# Substitutions in a minibinder against a bacterial four helix bundle protein

The binder covers a mostly helical surface of its target, a bacterial four helix bundle protein. Tryptophan, tyrosine, valine and alanine side chains lie there among serines, lysines and arginines. The binder, 73 residues long, faces them with its second and third helices.

Target sequence: MKHHKQLEVWKRSVALAGAIYSVTRGFPPEEKYGLTSQMCRAAVSIASNIAEGAARQTLKEFIHFLHISSGSASELDTQIEIAKLINMGHSENLLKAQQDLSQISRMLKGLIRSLEKRR

Starting binder sequence: SIEEMEELKKEIEELKEEEKDNKEIVEVLDALLFILNYLMEEYEHGEGSENSEFILKDIEIEFRFAEFYVENE

A model of the two together, with the target as the first chain:
């Protein structure tokens, strides 16, 4: 059974992970194990938890992984705010990434609410 | 390992060619290749870490989900 909303948020999350890798290439090398690593880890985790939840057998497990994904989205949002506060990276690309992340976060919350109604 | 990364890269490239007219999947696979090439550069320079291994595992998960998606399209 296909979930169009699930597939859409997943595709956007993978694209966001690529964008975060691209943006953080402009960060100073001393951030490789700091903010760069943290942002890249959080970004990839958004998409991977959606995919992992979708592979699980129960709705309860799927919702659990979607909550984890939403947590990673919140973490990345904070890290982007930090990057902006310290004028790190290209501001237009950070703003675009943050806008995409905001849409993904809203989609995750909507998906969780929709699935919780089925319980 | 670098051998796992090279094999995964080959698999991603093969699916990308098979699905070359499927723009949404091609975009996903290109993002995965971008990240995977970044990881391979890290290992080439001796900069691999526990975080890099975590990311590699996640890229593989994303690729297997992409495969599943196209098979059930």
């Amino acid at each position: 059974m296909k979930h169009h909303k699930q597939l859409e948020v997943w595709k956007r999350s993978v694209a966001l992970a690529g964008a975060i890798y691209s943006v953080t290439r402009g960060f100073p090398p001393e951030e490789k194990y700091g903010l760069t690593s943290q942002m890249c880890r959080a970004a990839v985790s958004i998409a991977s938890n959606i995919a992992e939840g979708a592979a699980r057998q129960t709705l309860k497990e799927f919702i659990h992984f979607l909550h984890i994904s939403s947590g990673s989205a919140s973490e990345l949002d904070t890290q982007i705010e930090i990057a902006k506060l310290i004028n790190m990276g290209h501001s237009e690309n950070l703003l675009k990434a943050q806008q995409d992340l905001s849409q993904i976060s809203r989609m995750l919350k909507g998906l969780i609410r929709s699935l919780e109604k089925r319980r | 390992s670098i051998e796992e990364m090279e094999e995964l890269k080959k698999e991603i490239e093969e699916l990308k060619e098979e699905e070359k007219d499927n723009k949404e999947i091609v975009e996903v696979l290109d993002a995965l290749l971008f990240i995977l090439n970044y990881l391979m550069e890290e290992y080439e320079h001796g900069e691999g870490s526990e975080n890099s291994e975590f990311i590699l595992k996640d890229i593989e998960i994303e690729f297997r989900f992409a495969e599943f998606y196209v098979e059930n399209e």

All structures, and all judgments of how a change affects binding, are computed rather than measured. Each design is made from the best one so far, called the working design, and compared with it.

## I61T and Y69V

Relative to the starting binder, I61T with Y69V is predicted to bind better. Both sit on helix 3. Thr61, like the isoleucine before it, only grazes target Ser48, Ala51 and Glu52, while Val69 keeps the tyrosine's contact with target Leu7. These contacts do not explain the gain. Both substitutions enter the working design.

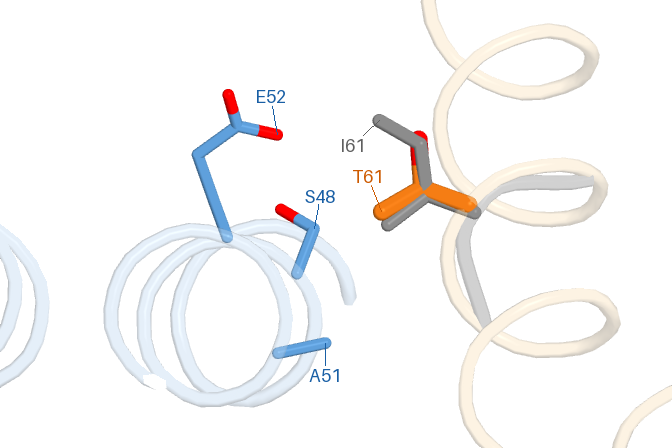
I61T beside target Ser48, Ala51 and Glu52, with the old side chain gray, the new one orange and target residues blue. Here and below, any dashes link polar atoms that lie close in one sampled model; the text counts only contacts that most of the models share.

## V28W, I35Y and D58Y

The variant carrying V28W, I35Y and D58Y is expected to associate far less readily than the working design. Originally, Val28 rests against target Trp10, Lys11 and Val14, Ile35 against target Ala17, Gly18 and Tyr21, and Asp58 against target Val44 and Ser48. The variant cannot be placed reliably on the target. Its aromatic rings may overfill these sites, though none can be singled out, and all are dropped.

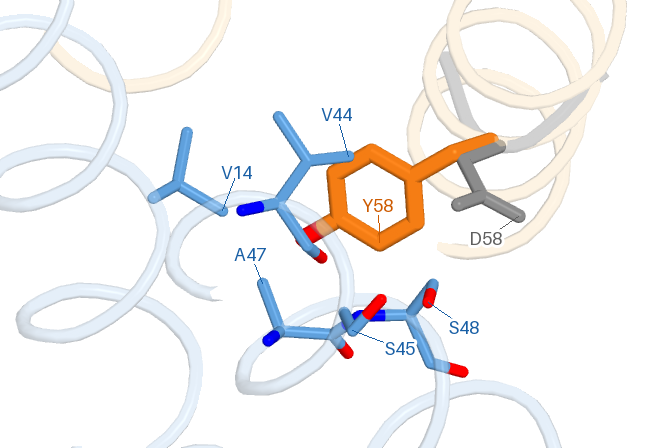
D58Y laid onto the earlier design's pose, near target Val14, Val44, Ser45, Ala47 and Ser48.

## E62S

Predicted affinity following E62S turns out much higher. On helix 3, Glu62 hydrogen-bonds to target Trp10 and the backbone of Ser48 and lies against Ala47 and Ser48. Serine only skims this patch, while binder Thr61 now settles against target Ser48. Burying a carboxylate strips away its water, so the glutamate plausibly costs more than its hydrogen bonds repay. E62S is carried forward.

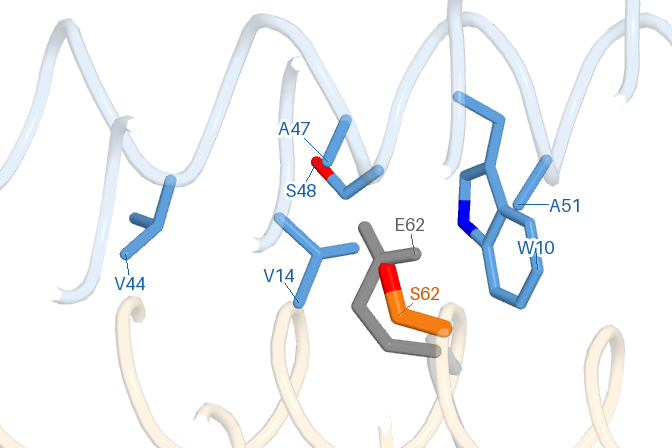
E62S among target Trp10, Val14, Val44, Ala47, Ser48 and Ala51.

## D58Q and A66Y

Compared with the working design, D58Q with A66Y is modelled to bind about the same. Gln58 preserves the aspartate's contact with target Val44 and its hydrogen bond to Ser48. Tyr66 still meets target Trp10 and also reaches Leu7, which binder Val69 no longer touches. Helix 3 seems to trade contacts without net benefit, and neither substitution is kept.

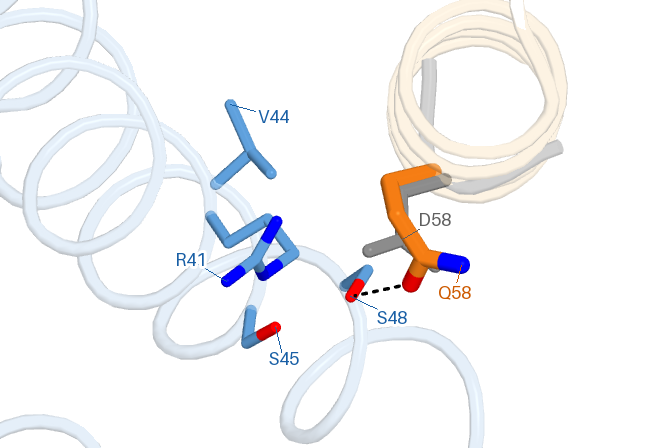
D58Q near target Arg41, Val44, Ser45 and Ser48.

## D58P and F65L

The design with D58P and F65L is predicted to associate much less readily. Pro58 loses the hydrogen bond to target Ser48, and proline tends to distort a helix. Phe65 spans target Leu7, Trp10, Ala51 and Ala54, whereas leucine gives up Leu7 and Ala54 and picks up target Met1. A disturbed helix 3, the missing ring or both could be responsible. The pair is discarded.

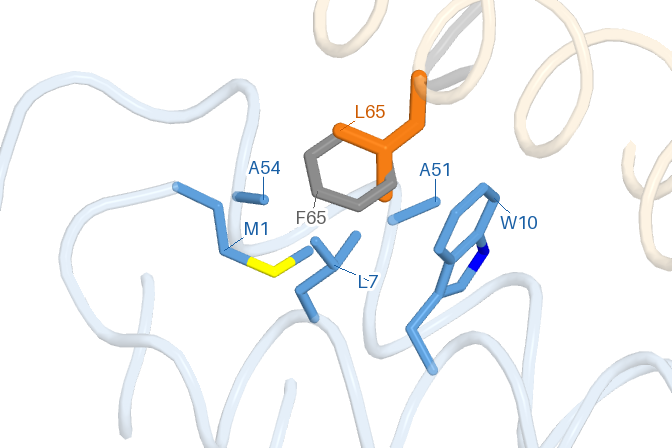
F65L with target Met1, Leu7, Trp10, Ala51 and Ala54.

## T61N

Computed affinity after T61N is far lower. Thr61 leans on target Ser48 and Glu52, and asparagine hydrogen-bonds to them instead. Those bonds may not repay the cost of taking an amide out of water and losing the fit of a branched, partly nonpolar side chain. Threonine stays.

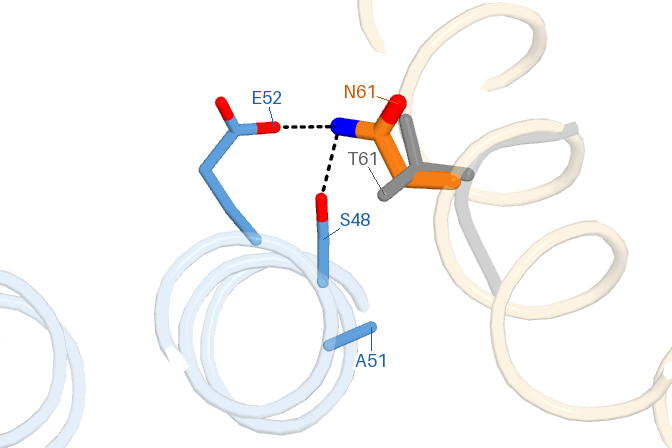
T61N beside target Ser48, Ala51 and Glu52.

## F54A

Relative to the working design, F54A is expected to bind about equally well. This helix 3 position touches target Arg41 with either side chain, suggesting that the ring adds little. Elsewhere, target Arg25 loses contact with binder Phe34 and gains a salt bridge to binder Glu41. The substitution is not adopted.

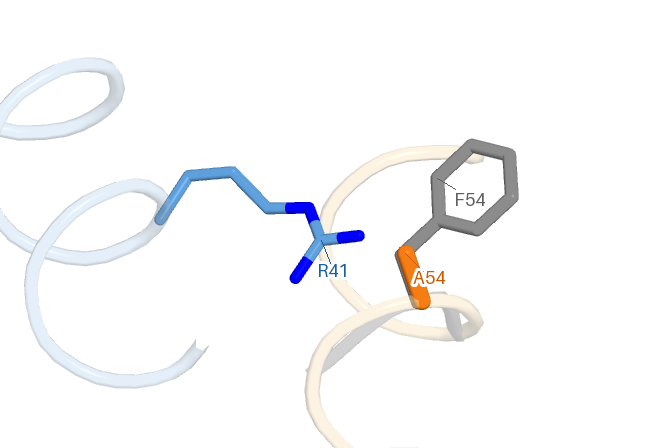
F54A next to target Arg41.

## E24H and Y38M

With E24H and Y38M on helix 2, the binder is modelled to associate far less readily. Glu24 forms a salt bridge with target Lys11, which histidine hardly reaches. Met38 keeps the tyrosine's contact with target Tyr21 and adds Arg25, but binder Phe34 loses both. The lost charge pair and the rearranged packing are each plausible causes. Neither substitution is retained.

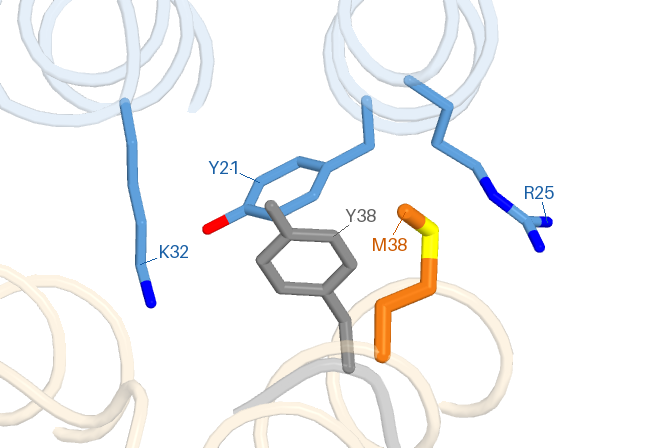
Y38M near target Tyr21, Arg25 and Lys32.

## V28W and E42W

Predicted affinity following V28W and E42W falls sharply. In the working design, Val28 nestles among target Trp10, Lys11 and Val14, and Glu42, further along helix 2, pairs with target Lys32. No dependable bound arrangement emerges for the variant, so crowding at position 28 and the missing charge at 42 remain inferences. Both are set aside.

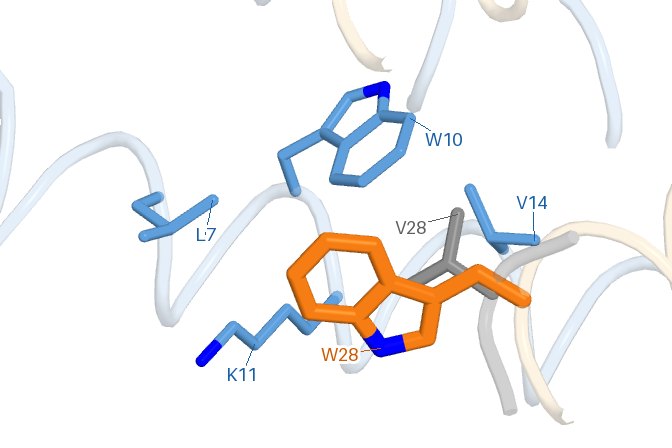
V28W with target Leu7, Trp10, Lys11 and Val14.

## T61I

Against the working design, T61I is computed to bind about the same. Restoring the starting isoleucine keeps contact with target Ser48, though not Glu52. Isoleucine and threonine both branch next to the backbone, unlike asparagine, which may be what suits this site. The tie hints that Y69V drives the first design's gain, although E62S has since changed the surroundings. Thr61 remains.

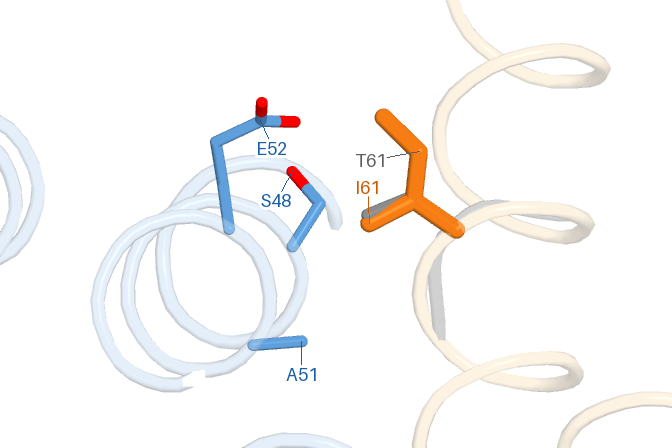
T61I beside target Ser48, Ala51 and Glu52.

## F54G

The F54G variant is predicted to associate about as readily as the working design. Glycine loses the contact with target Arg41, and binder Thr61 slips off target Ser48. Tolerating the loss of the whole side chain strengthens the inference that position 54 contributes little. The working design is unchanged.

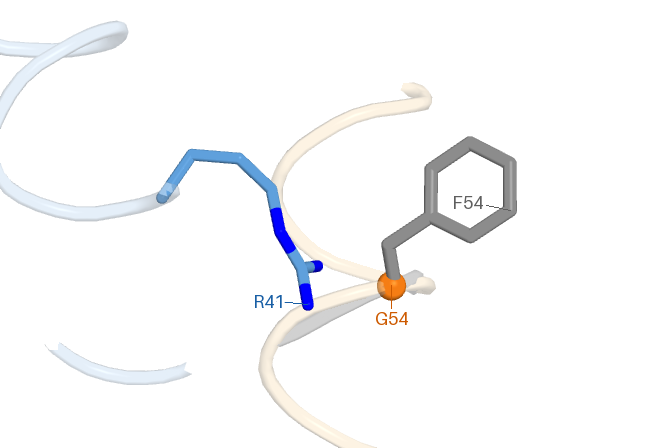
F54G next to target Arg41.

## E41Q and F54L

Modelled affinity after E41Q and F54L is essentially unchanged. Binder Glu41, on helix 2, only brushes target Arg25, and glutamine makes no lasting contact. Leu54 takes over the ring's contact with target Arg41, while binder Asn51 loses its hydrogen bond to that arginine. Neither replaced side chain appears essential, and neither substitution is kept.

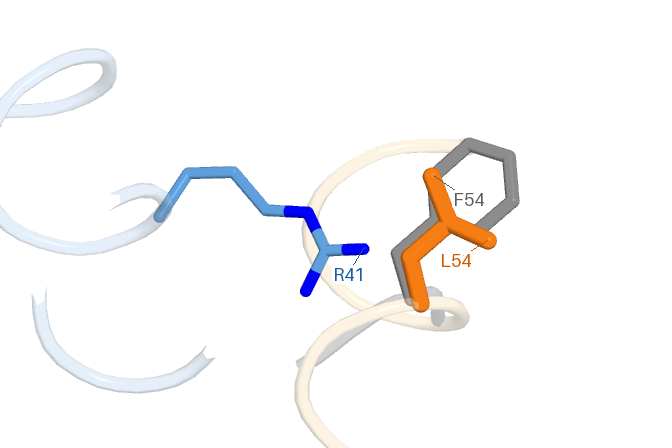
F54L next to target Arg41.

## F34Y, N51D and F54Q

Relative to the working design, the combination of F34Y, N51D and F54Q is predicted to bind better. On helix 2, Tyr34 stays against target Tyr21 and Ser22, leaves Gly18, and hydrogen-bonds to Arg25, which phenylalanine simply touches. On helix 3, Asp51 keeps the hydrogen bond to target Ser37 and turns the one to Arg41 into a salt bridge. Gln54 has no persistent partner on the target. Meanwhile, target Lys32 loses its salt bridge to binder Glu47 and gains a hydrogen bond from binder Tyr38.

Better pairing with the target's arginines is a reasonable explanation, but no substitution is tested alone. All three join the working design.

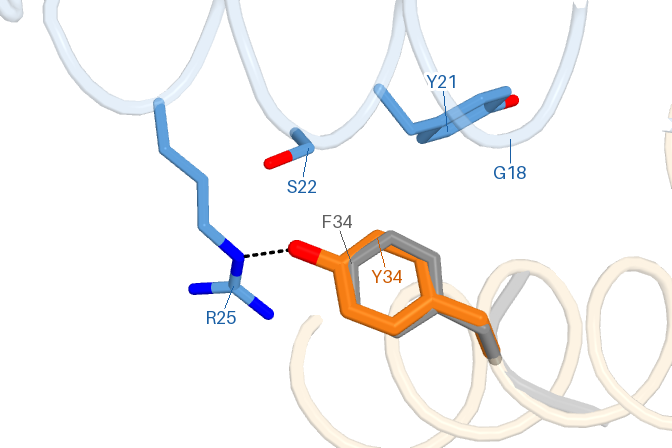
F34Y among target Gly18, Tyr21, Ser22 and Arg25.

## V28M and A66M

The variant with V28M and A66M is expected to associate far less readily. Met28 touches target Trp10, Lys11 and Val14 as valine does, and Met66 touches target Trp10 as alanine does, so the contacts leave the loss unexplained. Crowding around the tryptophan is possible. Position 66 accepts tyrosine in an earlier design, which casts more suspicion on position 28. Both are dropped.

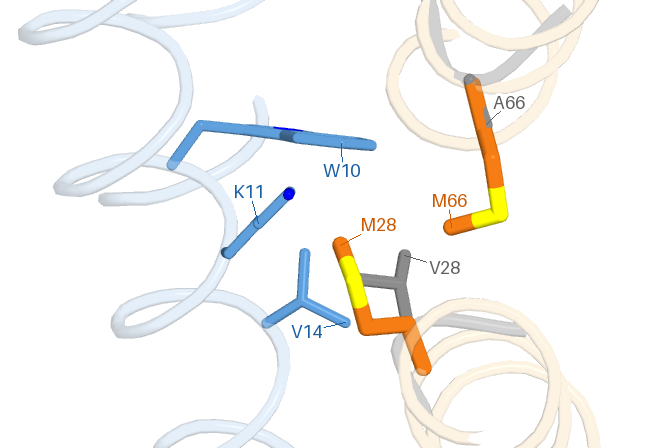
V28M and A66M around target Trp10, Lys11 and Val14.

## K57R

Computed affinity following K57R stays about level. Neither lysine nor arginine engages the target consistently from this helix 3 position, and the positive charge is preserved. Binder Phe65 loses contact with target Leu7 at no evident cost. Lys57 stays.

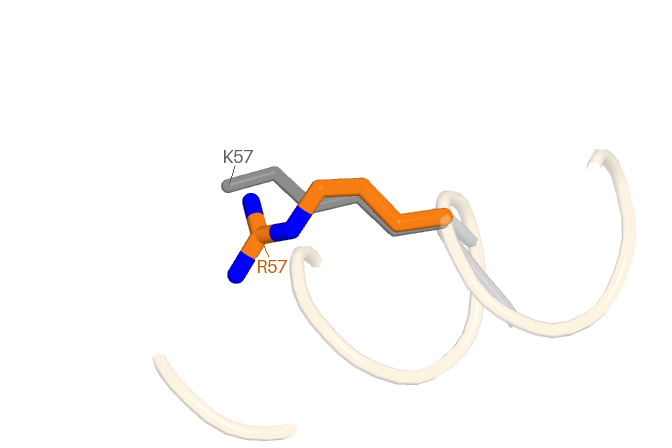
K57R, with no target residue close enough to be drawn.

## I55S

Compared with the working design, I55S is predicted to bind about the same. On helix 3, Ile55 lies against target Val44, whereas serine hydrogen-bonds to target Tyr21. Binder Asp58 regains its hydrogen bond to target Ser48, and binder Thr61 loses touch with target Ala51 and Glu52. Polar gains may offset the lost packing. Ile55 is retained.

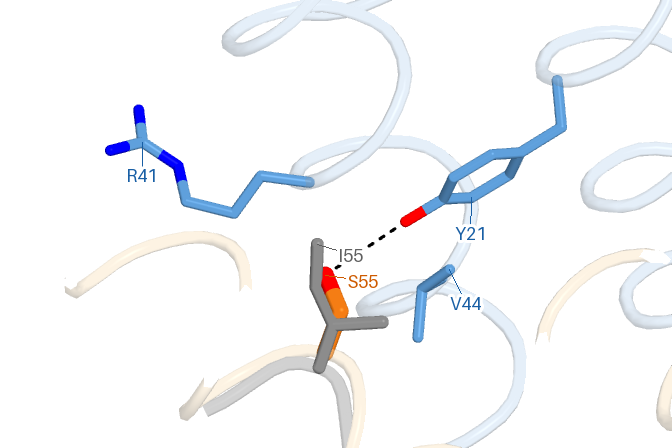
I55S near target Tyr21, Arg41 and Val44.

## The final design

The best design overall carries F34Y, N51D, F54Q, I61T, E62S and Y69V. It is predicted to bind far better than the starting binder, and its interface is modelled with confidence.

Final sequence: SIEEMEELKKEIEELKEEEKDNKEIVEVLDALLYILNYLMEEYEHGEGSEDSEQILKDIETSFRFAEFVVENE

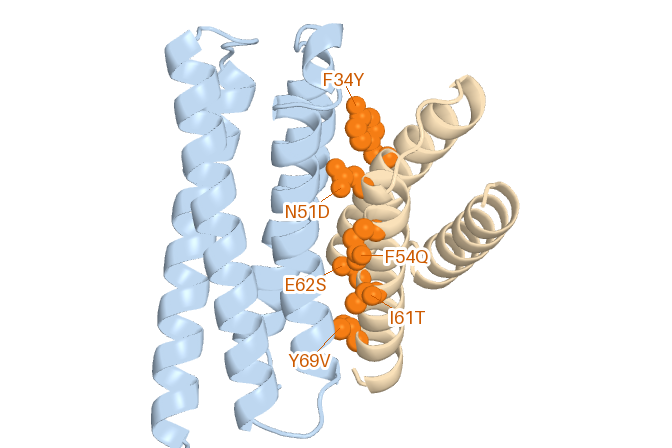
The whole final complex, with the target pale blue, the binder pale orange and side chains that differ from the start as orange spheres.

## What this target wants from a binder

The predictions favor a closely fitted nonpolar core. Binder Val28, Ala31, Leu32 and Ile35 cover the target helix from Trp10 to Tyr21, while binder Phe65, Ala66 and Val69 gather around target Leu7 and Trp10. The clearest single preferences are for a small serine over glutamate at binder position 62, and for branched threonine or isoleucine over asparagine at 61. In both cases, the residue that hydrogen-bonds to the target fares worse.

Around that core, the favored design answers the target's positive charges. Binder Glu24, Glu42 and Asp51 pair with target Lys11, Lys32 and Arg41, and binder Tyr34 and Tyr38 hydrogen-bond to target Arg25 and Lys32, although their separate contributions are unresolved. Binder position 54 is permissive, and 41, 55 and 57 accept the replacements tried.

The predictions argue against a bulky residue at binder position 28, proline within helix 3, and giving up the Phe65 ring or the Glu24 and Glu42 salt bridges. Each of these cautions rests on designs with several substitutions, so they are less certain than the preferences at 61 and 62.